# A nanobody at the surface of a TonB C-terminal domain

The starting design was a 116-residue nanobody (VHH) that lay against several strands and neighbouring loops of its target, a TonB C-terminal domain-containing protein from Actinomycetota. All structures and binding effects described here were computational predictions, with no experimental measurements behind them.

Target sequence: MTGALLAAVLAVPLPAAEPRPEPVRCPQGAADCEAVSGRIVFVERVDPDGDGDLHVVVTAGSITGPGLTAIDVRKGLRPKRDPSIGDRASAAGPVQTGSYGQQQIHALRFRVER

Starting nanobody: EVQLVESGGGQVETGGSLRLSCQASGSSLIRYLLAWFRQRPGKEREFVATISGERVYTTYGSSVKGRFTISRDNAKSTVYLQMNSLKPEDTAVYYCYALRWPPSSWGQGTQVTVSS

The two are predicted to dock like this:
Amino acid sequence: MTGALLAAVLAVPLPAAEPRPEPVRCPQGAADCEAVSGRIVFVERVDPDGDGDLHVVVTAGSITGPGLTAIDVRKGLRPKRDPSIGDRASAAGPVQTGSYGQQQIHALRFRVER
Amino acid sequence: EVQLVESGGGQVETGGSLRLSCQASGSSLIRYLLAWFRQRPGKEREFVATISGERVYTTYGSSVKGRFTISRDNAKSTVYLQMNSLKPEDTAVYYCYALRWPPSSWGQGTQVTVSS
Repeated sequence: MTGALLAAVLAVPLPAAEPRPEPVRCPQGAADCEAVSGRIVFVERVDPDGDGDLHVVVTAGSITGPGLTAIDVRKGLRPKRDPSIGDRASAAGPVQTGSYGQQQIHALRFRVER
Repeated sequence: EVQLVESGGGQVETGGSLRLSCQASGSSLIRYLLAWFRQRPGKEREFVATISGERVYTTYGSSVKGRFTISRDNAKSTVYLQMNSLKPEDTAVYYCYALRWPPSSWGQGTQVTVSS
């Protein structure tokens, strides 16, 4: 009987039952602002632009490509712990051309669900 | 810049299977997000599947989840889409897509036709 091994594991539901936060929305009056909410499928952890920004791609919207949106998160909005692939993220902000020619959301608001 | 070439399309009966391949050249695939999209007749291009650069994480469009499987072989610079239990509504041009931060590249597409 090795049941102690399994019993320690996990009947505990991880969902602490907090309601899922609402996706972020564009600020009133923001020109060219878009909002997306989707699953993160790419995280750039190396900072090739040298600006300290976090870059992620979500499966939502079609700003960067069909069904994909790249999001640039400035250092001041960057979470203390970077998100991982598989987390959900929502972002709102103007659509801008990034340093390499890609269309992306330059987030004014950004939220991650882990 | 990476160049992408899809293959493996063709005609198949409802309930059948096909495996699409996307061969990359010009760059290592390791750091790319790789994806399949499709464009059904008269519709906009839609998301099918993605796989992370290190093959840790995959995600699927709701209409294909459970039927399609994306995979990659970095030694061959190839991404695959295994399509099972095919339906007439899966008839589309299927496109390979590679995203490295940044920019992205598209393949030219391969036709899949599923007959009743």

Residues are numbered sequentially along each chain, without an antibody numbering scheme. In the nanobody's CDR1, Leu33 rested on target Val41 and Phe42, and in CDR2, Tyr57 lay on target Ile85 and Gly86. From CDR3, Leu99 met target Val57, Trp101 covered target Phe42, Glu44, His55 and Ala70, and Pro102 leaned on target Tyr100. Binder Phe37, Arg45, Tyr97 and Trp106 gathered around target Pro66 and Leu68, while binder Phe47 reached target Thr59.

At each step, a script mutated the parent sequence, meaning the best design so far. Mutated positions always belong to the binder.

## The three CDR loops

Here is what glutamate in place of Arg31 and isoleucine in place of Pro102 did to this binder: they lowered predicted affinity. Arg31 had only grazed target Phe42, while Pro102 had rested on target Tyr100. The variant could not be placed with confidence, so there were no new contacts to explain the loss, and the starting design remained the parent.

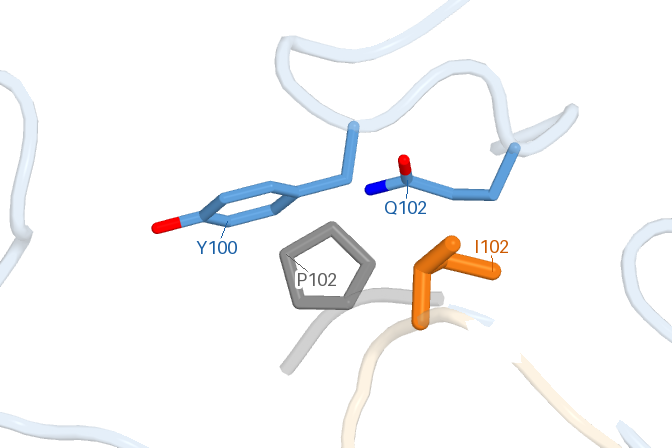
Isoleucine in place of Pro102 near target Tyr100 and Gln102, with the old side chain gray, the new one orange and target residues blue. These views use one predicted model apiece and draw its polar contacts as dashes; the text goes by what most predictions agree on, which may be fewer bonds.

Introduced into the parent sequence, methionine in place of both Leu99 and Pro102 produced a predicted gain in binding. Met99 kept the contact with target Val57 and added Phe42. Met102 reached target Gln102 as well as Tyr100, against which binder Pro103 now also settled. Long, flexible methionine may have followed this surface more closely. Both mutations were carried forward.

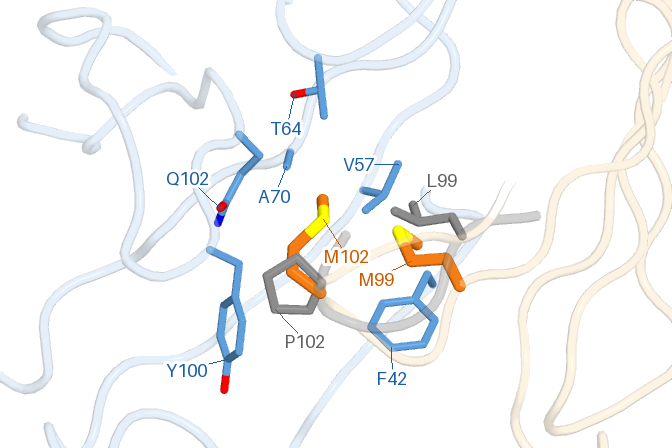
Methionines in place of Leu99 and Pro102, with target Phe42, Val57, Tyr100 and Gln102.

Substituting glycine in place of Arg55 and aspartate in place of Tyr57 reduced predicted affinity. Arg55 had skimmed target Ser84 and Ile85, and Tyr57 had covered target Val41, Ile85 and Gly86. Neither replacement held a steady contact. The binder shifted, and its Glu54 lost a salt bridge to target Arg45. A charged aspartate was plausibly a poor partner for this nonpolar patch.

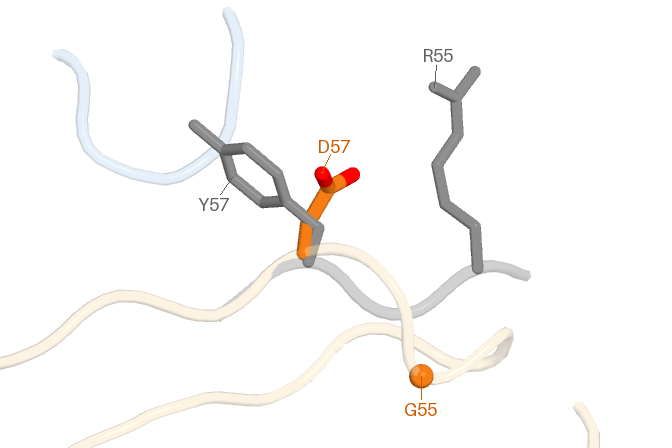
Glycine in place of Arg55 and aspartate in place of Tyr57, with the old binder laid onto the new pose.

With glutamine in place of Met102 and arginine in place of Pro103, predicted affinity rose. Binder Gln102 lay against target His55 and formed hydrogen bonds to target Gln104 and, through the backbone, to target Glu44. Arg103 preserved the packing on target Tyr100. Binder Trp101 left target Phe42 but gained a backbone hydrogen bond to target Glu44. This polar region seemed to suit hydrogen-bonding partners, and the variant became the parent.

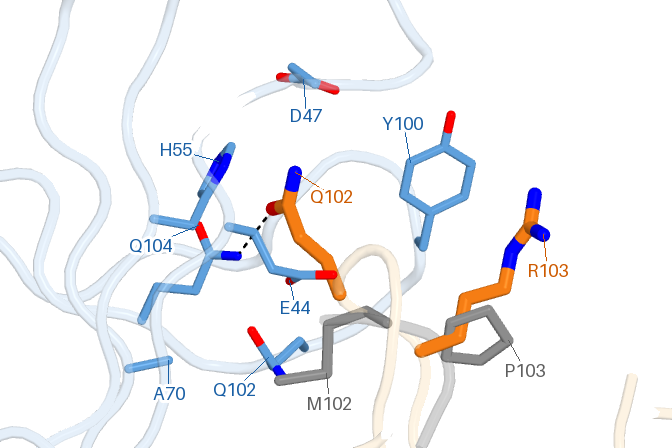
Glutamine in place of Met102 and arginine in place of Pro103, with target Glu44, His55, Tyr100 and Gln104.

## CDR2 and the surface around target Val41

Introduced into this parent, valine in place of Tyr57 and serine in place of Thr59 produced a predicted loss in binding. Valine still reached target Ile85 but gave up the tyrosine's contacts with Val41 and Gly86. Serine, which lacks threonine's methyl group, only brushed target Thr59, where the threonine had packed. Either reduction in contact could have mattered.

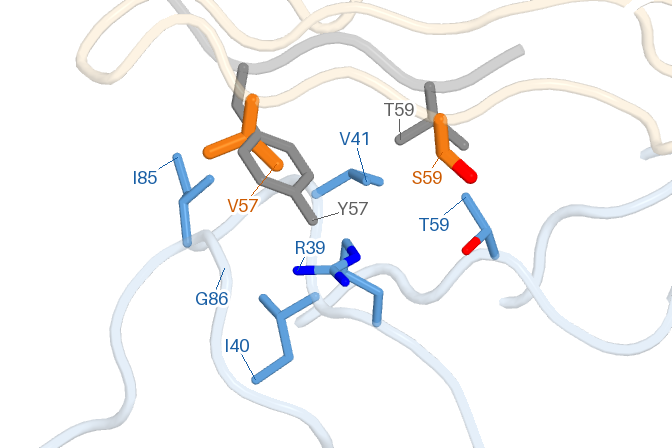
Valine in place of Tyr57 and serine in place of Thr59, with target Val41, Thr59, Ile85 and Gly86.

The substitution of alanine in place of Thr50 and serine in place of Thr59 reduced modelled affinity. Position 50 lost its hold on target Val41, and position 59 went from packing on target Thr59 to grazing target Val41. Binder Phe47 picked up target Thr59, apparently without compensating. Ser59 had now appeared in both neighbouring steps, which cast suspicion on it without isolating it.

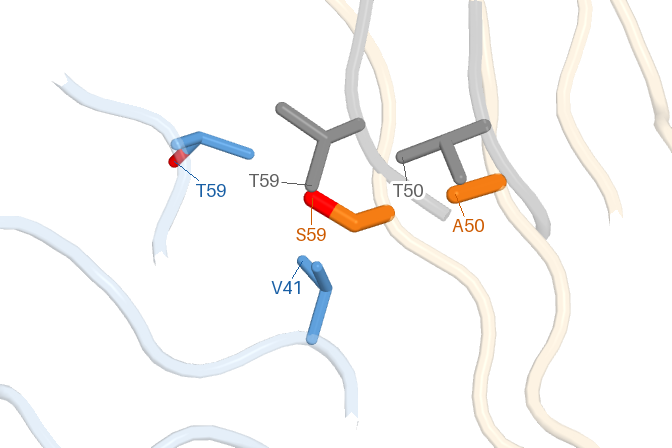
Alanine in place of Thr50 and serine in place of Thr59, with target Val41 and Thr59.

Arginine in place of Ser52 and lysine in place of Tyr57 lowered predicted affinity sharply. Ser52 had hydrogen-bonded to the backbone of target Val41, and Tyr57 had lain on the adjoining nonpolar patch. No reliable pose emerged. One possible reason is that arginine could not fit where a small serine had approached the target so closely.

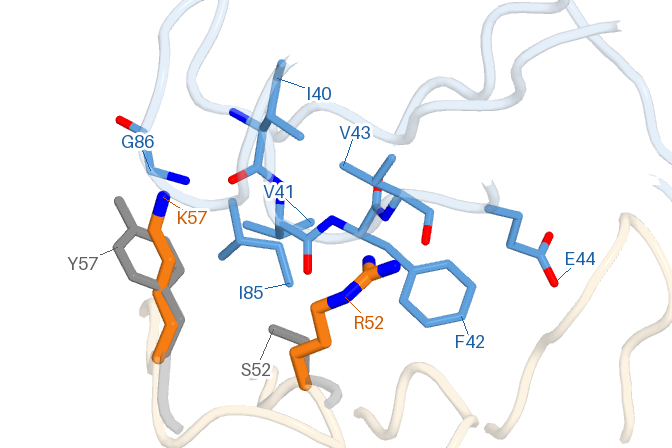
Arginine in place of Ser52 and lysine in place of Tyr57, laid onto the earlier pose beside target Val41, Phe42 and Ile85.

Brought into the parent sequence, tryptophan in place of Thr50 and phenylalanine in place of Trp101 produced a large predicted loss in binding. Thr50 had sat against target Val41, while Trp101 had touched target Pro48 and made a backbone hydrogen bond to target Glu44. The variant's placement was again uncertain, leaving crowding at position 50 as only a conjecture.

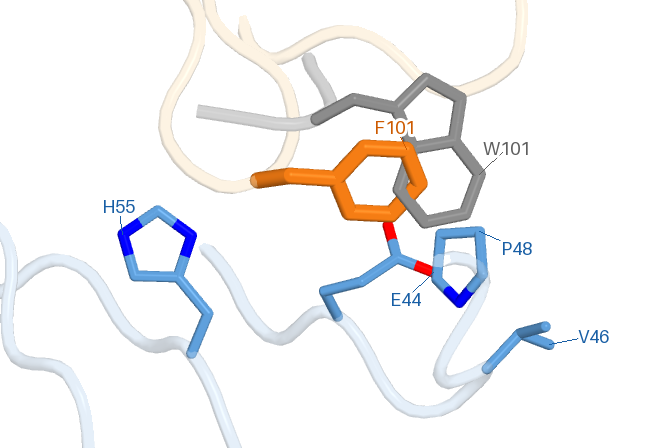
Phenylalanine in place of Trp101, with target Glu44, Val46, Pro48 and His55.

## CDR3 at target Glu44, and CDR2 at target Ile85

Substituting alanine in place of Ser52 and arginine in place of Gln102 was roughly neutral for predicted affinity. Alanine gave up the hydrogen bond to the backbone of target Val41. Arg102 lost the bond to target Gln104, but formed a salt bridge with target Glu44 and packed on Asp47 and His55. Gains and losses may have cancelled, and the parent was retained.

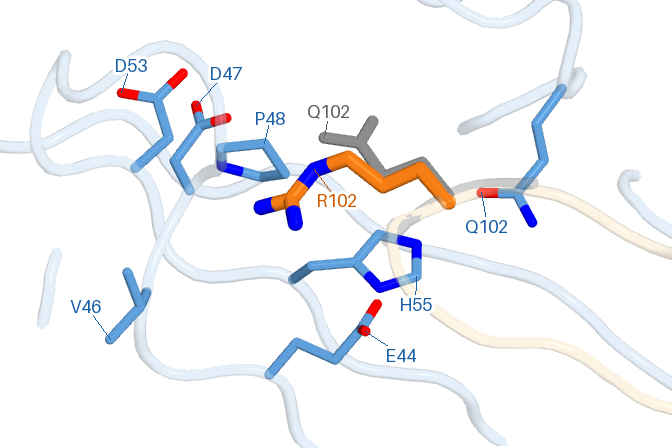
Arginine in place of Gln102, with target Glu44, Asp47 and His55.

Here is what arginine in place of Trp101 and glutamine in place of Ser104 did: they raised predicted affinity. Arg101 kept the backbone hydrogen bond to target Glu44 but left Pro48, and binder Gln102 lost its own bond to that glutamate. Whereas Ser104 had barely reached target Gln102, the longer glutamine hydrogen-bonded to the backbone of target Thr64. That bond, or positive charge near an acidic patch, may have helped. Both mutations were kept.

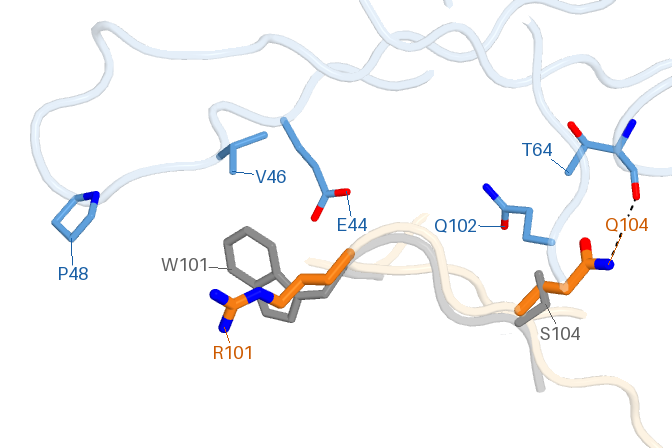
Arginine in place of Trp101 and glutamine in place of Ser104, with target Glu44, Pro48 and Thr64.

Introduced together, alanine in place of Ser52, alanine in place of Val56 and serine in place of Tyr57 produced a predicted gain in binding. Ala52 again lacked the bond to target Val41, and position 56 had no steady contact before or after. Ser57 kept target Ile85 but lost Gly86, while binder Gln102 added packing on target Gln104. These contacts did not readily explain the gain, but they showed that position 57 could do without a ring. All three mutations entered the parent.

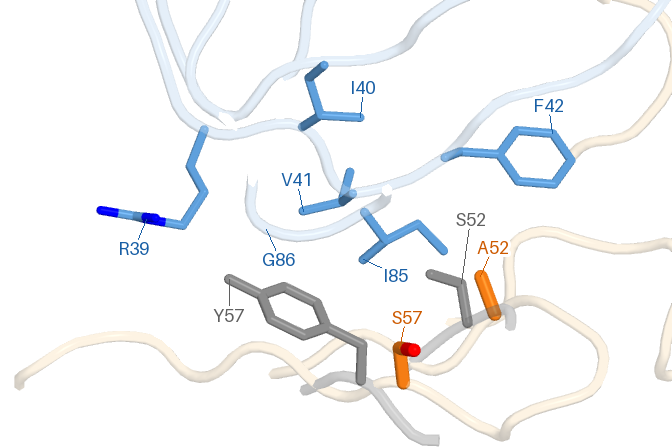
Alanine in place of Ser52 and serine in place of Tyr57, with target Val41, Phe42, Ile85 and Gly86.

## Target Val41, Phe42 and Tyr100

The substitution of valine in place of Arg31 and phenylalanine in place of Thr50 reduced predicted affinity. Position 31 stayed at the fringe of target Phe42 and Glu44. Phe50 packed on target Val41 and Leu68, where threonine had only skimmed Val41, but binder Leu33 lost target Val57. The ring may have gained its contacts at a neighbour's expense.

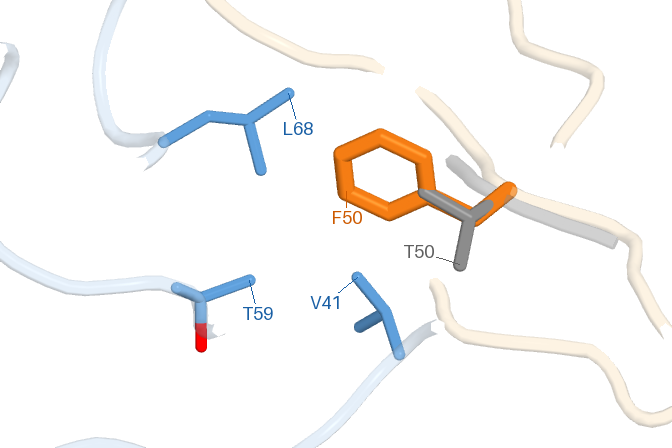
Phenylalanine in place of Thr50, with target Val41, Thr59 and Leu68.

Serine in place of Thr50, tyrosine in place of Thr59 and lysine in place of Arg103 left predicted affinity about the same. Ser50 grazed target Val41 as before, and Lys103, long and basic like arginine, stayed on target Tyr100. Tyr59 spread beyond target Val41 to Arg39 and Thr59, while binder Met99 lost target Phe42. There seemed to be room for a ring at position 59, but the parent stayed unchanged.

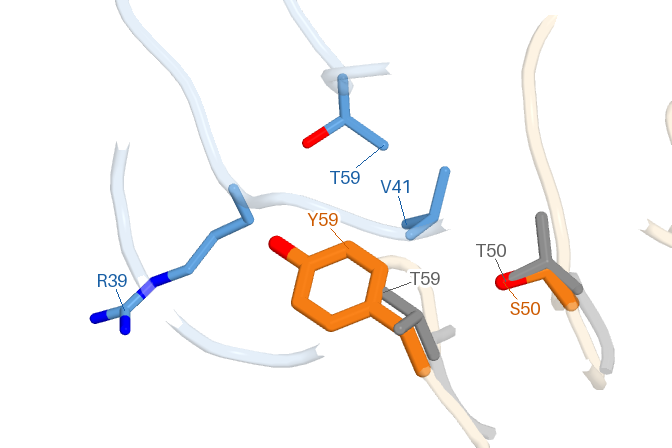
Serine in place of Thr50 and tyrosine in place of Thr59, with target Arg39, Val41 and Thr59.

Placed in the parent sequence, asparagine in place of Arg100, methionine in place of Arg103 and serine in place of Gln104 produced a predicted loss in binding. Arg100 had just touched target Glu44, whereas Asn100 packed on target Phe42 and made a backbone hydrogen bond to target Gln102. However, Met103 let go of target Tyr100, Ser104 lost target Thr64, and binder Leu33 and Met99 each lost a hydrophobic partner. These losses probably outweighed the additions.

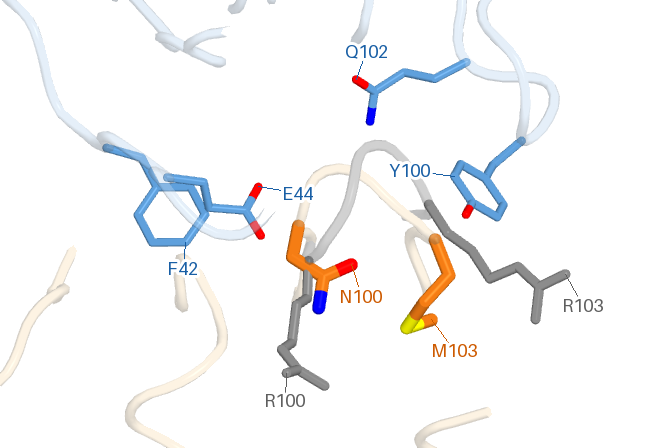
Asparagine in place of Arg100 and methionine in place of Arg103, with target Phe42, Glu44, Tyr100 and Gln102.

## CDR1 and its partners in the other loops

Substituting lysine in place of Arg31 and tyrosine in place of Leu33 greatly reduced predicted affinity. Lysine remained peripheral, like arginine. Tyr33 kept target Val41 and Phe42 but traded Val57 for Leu68, and binder Met99 came off target Phe42. A flat, larger ring seemed to fit this hydrophobic cluster less well than branched leucine.

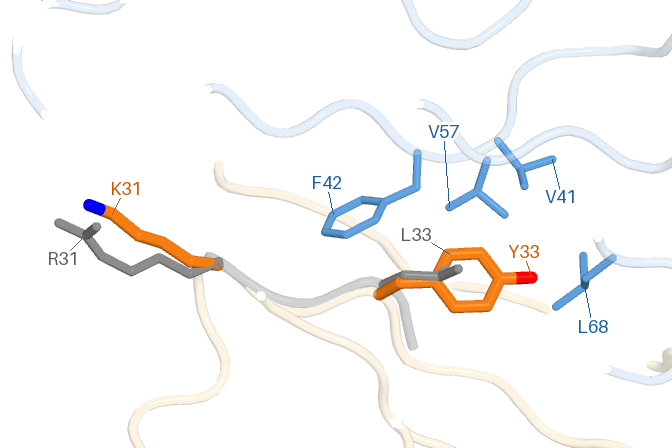
Lysine in place of Arg31 and tyrosine in place of Leu33, with target Val41, Phe42, Val57 and Leu68.

Here is what glycine in place of Leu33 and arginine in place of Gln102 did: they lowered predicted affinity steeply. Arg102 formed salt bridges with target Glu44 and Asp47, along with new hydrogen bonds. But Gly33 scarcely touched target Phe42, the pose shifted, and binder Phe37, Ser57 and Thr59 all lost contacts. Since Arg102 had been tolerated in an earlier variant, the missing leucine was the likelier cause.

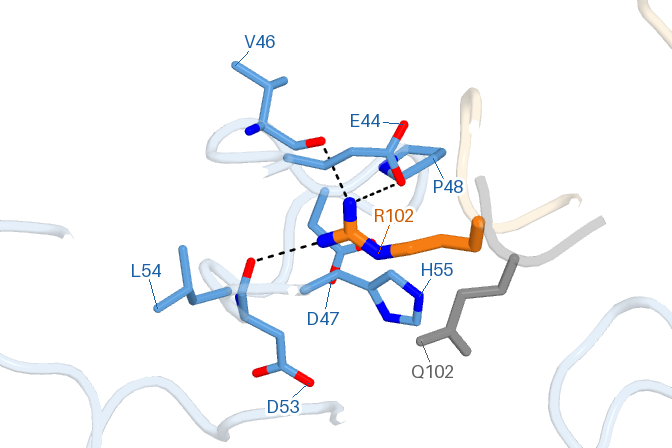
Arginine in place of Gln102, with target Glu44, Val46, Asp47, Asp53 and His55.

Introduced into the parent sequence, lysine in place of Arg31 and glycine in place of Gln102 produced essentially no net change in predicted binding, and neither was kept. Lys31 stayed marginal. Gly102 surrendered the contacts with target His55 and Gln104 at little apparent cost, which the contacts did not explain. The tolerance of Lys31 here pointed to Tyr33 as the source of that earlier pair's loss.

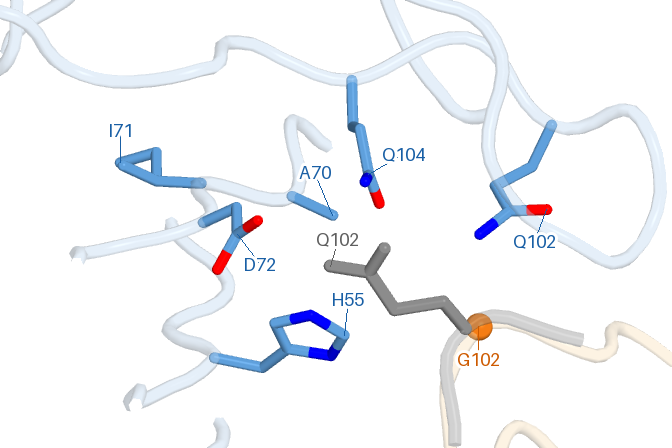
Glycine in place of Gln102, with target His55, Gln102 and Gln104.

The substitution of phenylalanine in place of Arg31 and methionine in place of Ala52 strongly reduced predicted affinity. Both original residues had touched the target lightly, Ala52 beside target Val41, Phe42 and Ile85. No dependable pose was obtained. As with arginine earlier, position 52 may have lacked room for a long side chain, although Phe31 could also have contributed.

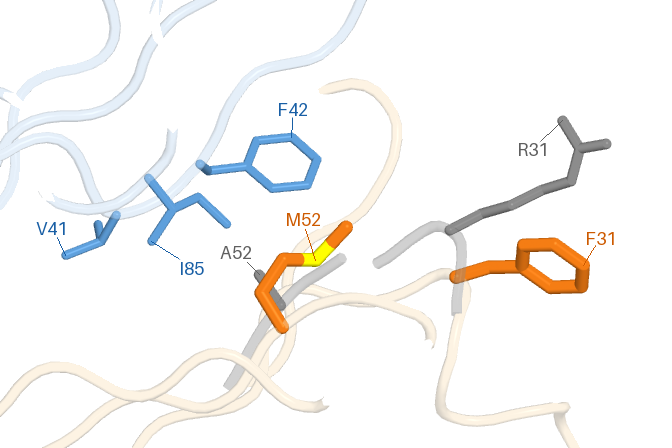
Phenylalanine in place of Arg31 and methionine in place of Ala52, with target Val41, Phe42 and Ile85.

## What this target wants from a binder

The best design overall carried Ala52, Ala56 and Ser57 in CDR2, and Met99, Arg101, Gln102, Arg103 and Gln104 in CDR3. It was predicted to bind far better than the start, with a confidently modelled interface.

Final nanobody: EVQLVESGGGQVETGGSLRLSCQASGSSLIRYLLAWFRQRPGKEREFVATIAGERASTTYGSSVKGRFTISRDNAKSTVYLQMNSLKPEDTAVYYCYAMRRQRQSWGQGTQVTVSS

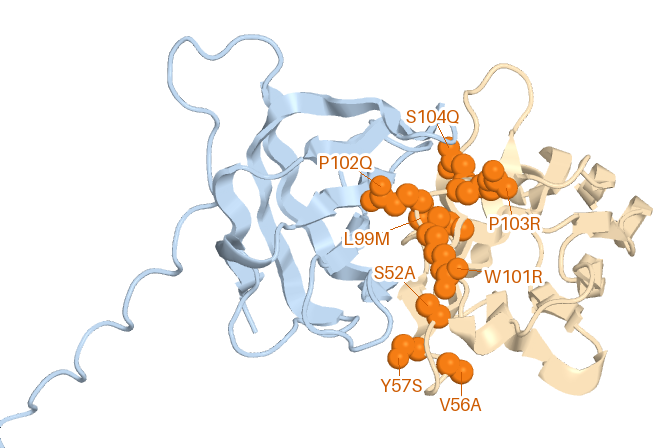
The final complex, with the target pale blue, the binder pale orange and side chains that differ from the start as orange spheres.

Because mutations always came in groups, lessons about single positions remain inferences. The predictions favored a hydrophobic centre, with binder Leu33 and flexible Met99 on the cluster of target Val41, Phe42 and Val57. Binder Phe37, Arg45, Tyr97 and Trp106, never mutated, flanked it on target Pro66 and Leu68.

Farther along CDR3, the predictions favored long polar or basic side chains: arginine at 101 near target Glu44, arginine or lysine at 103 on target Tyr100, and glutamine at 104 reaching the backbone of target Thr64. Position 102 was more forgiving, accommodating glutamine, arginine or glycine.

In CDR2, they favored threonine or serine at 50, a small residue at 52, serine at 57 against target Ile85 (alongside Ala52 and Ala56), and threonine or tyrosine at 59. They argued against tyrosine or glycine at 33, rings at 50, long side chains at 52, charge at 57 and serine at 59. Added salt bridges did not make up for disturbing the hydrophobic centre.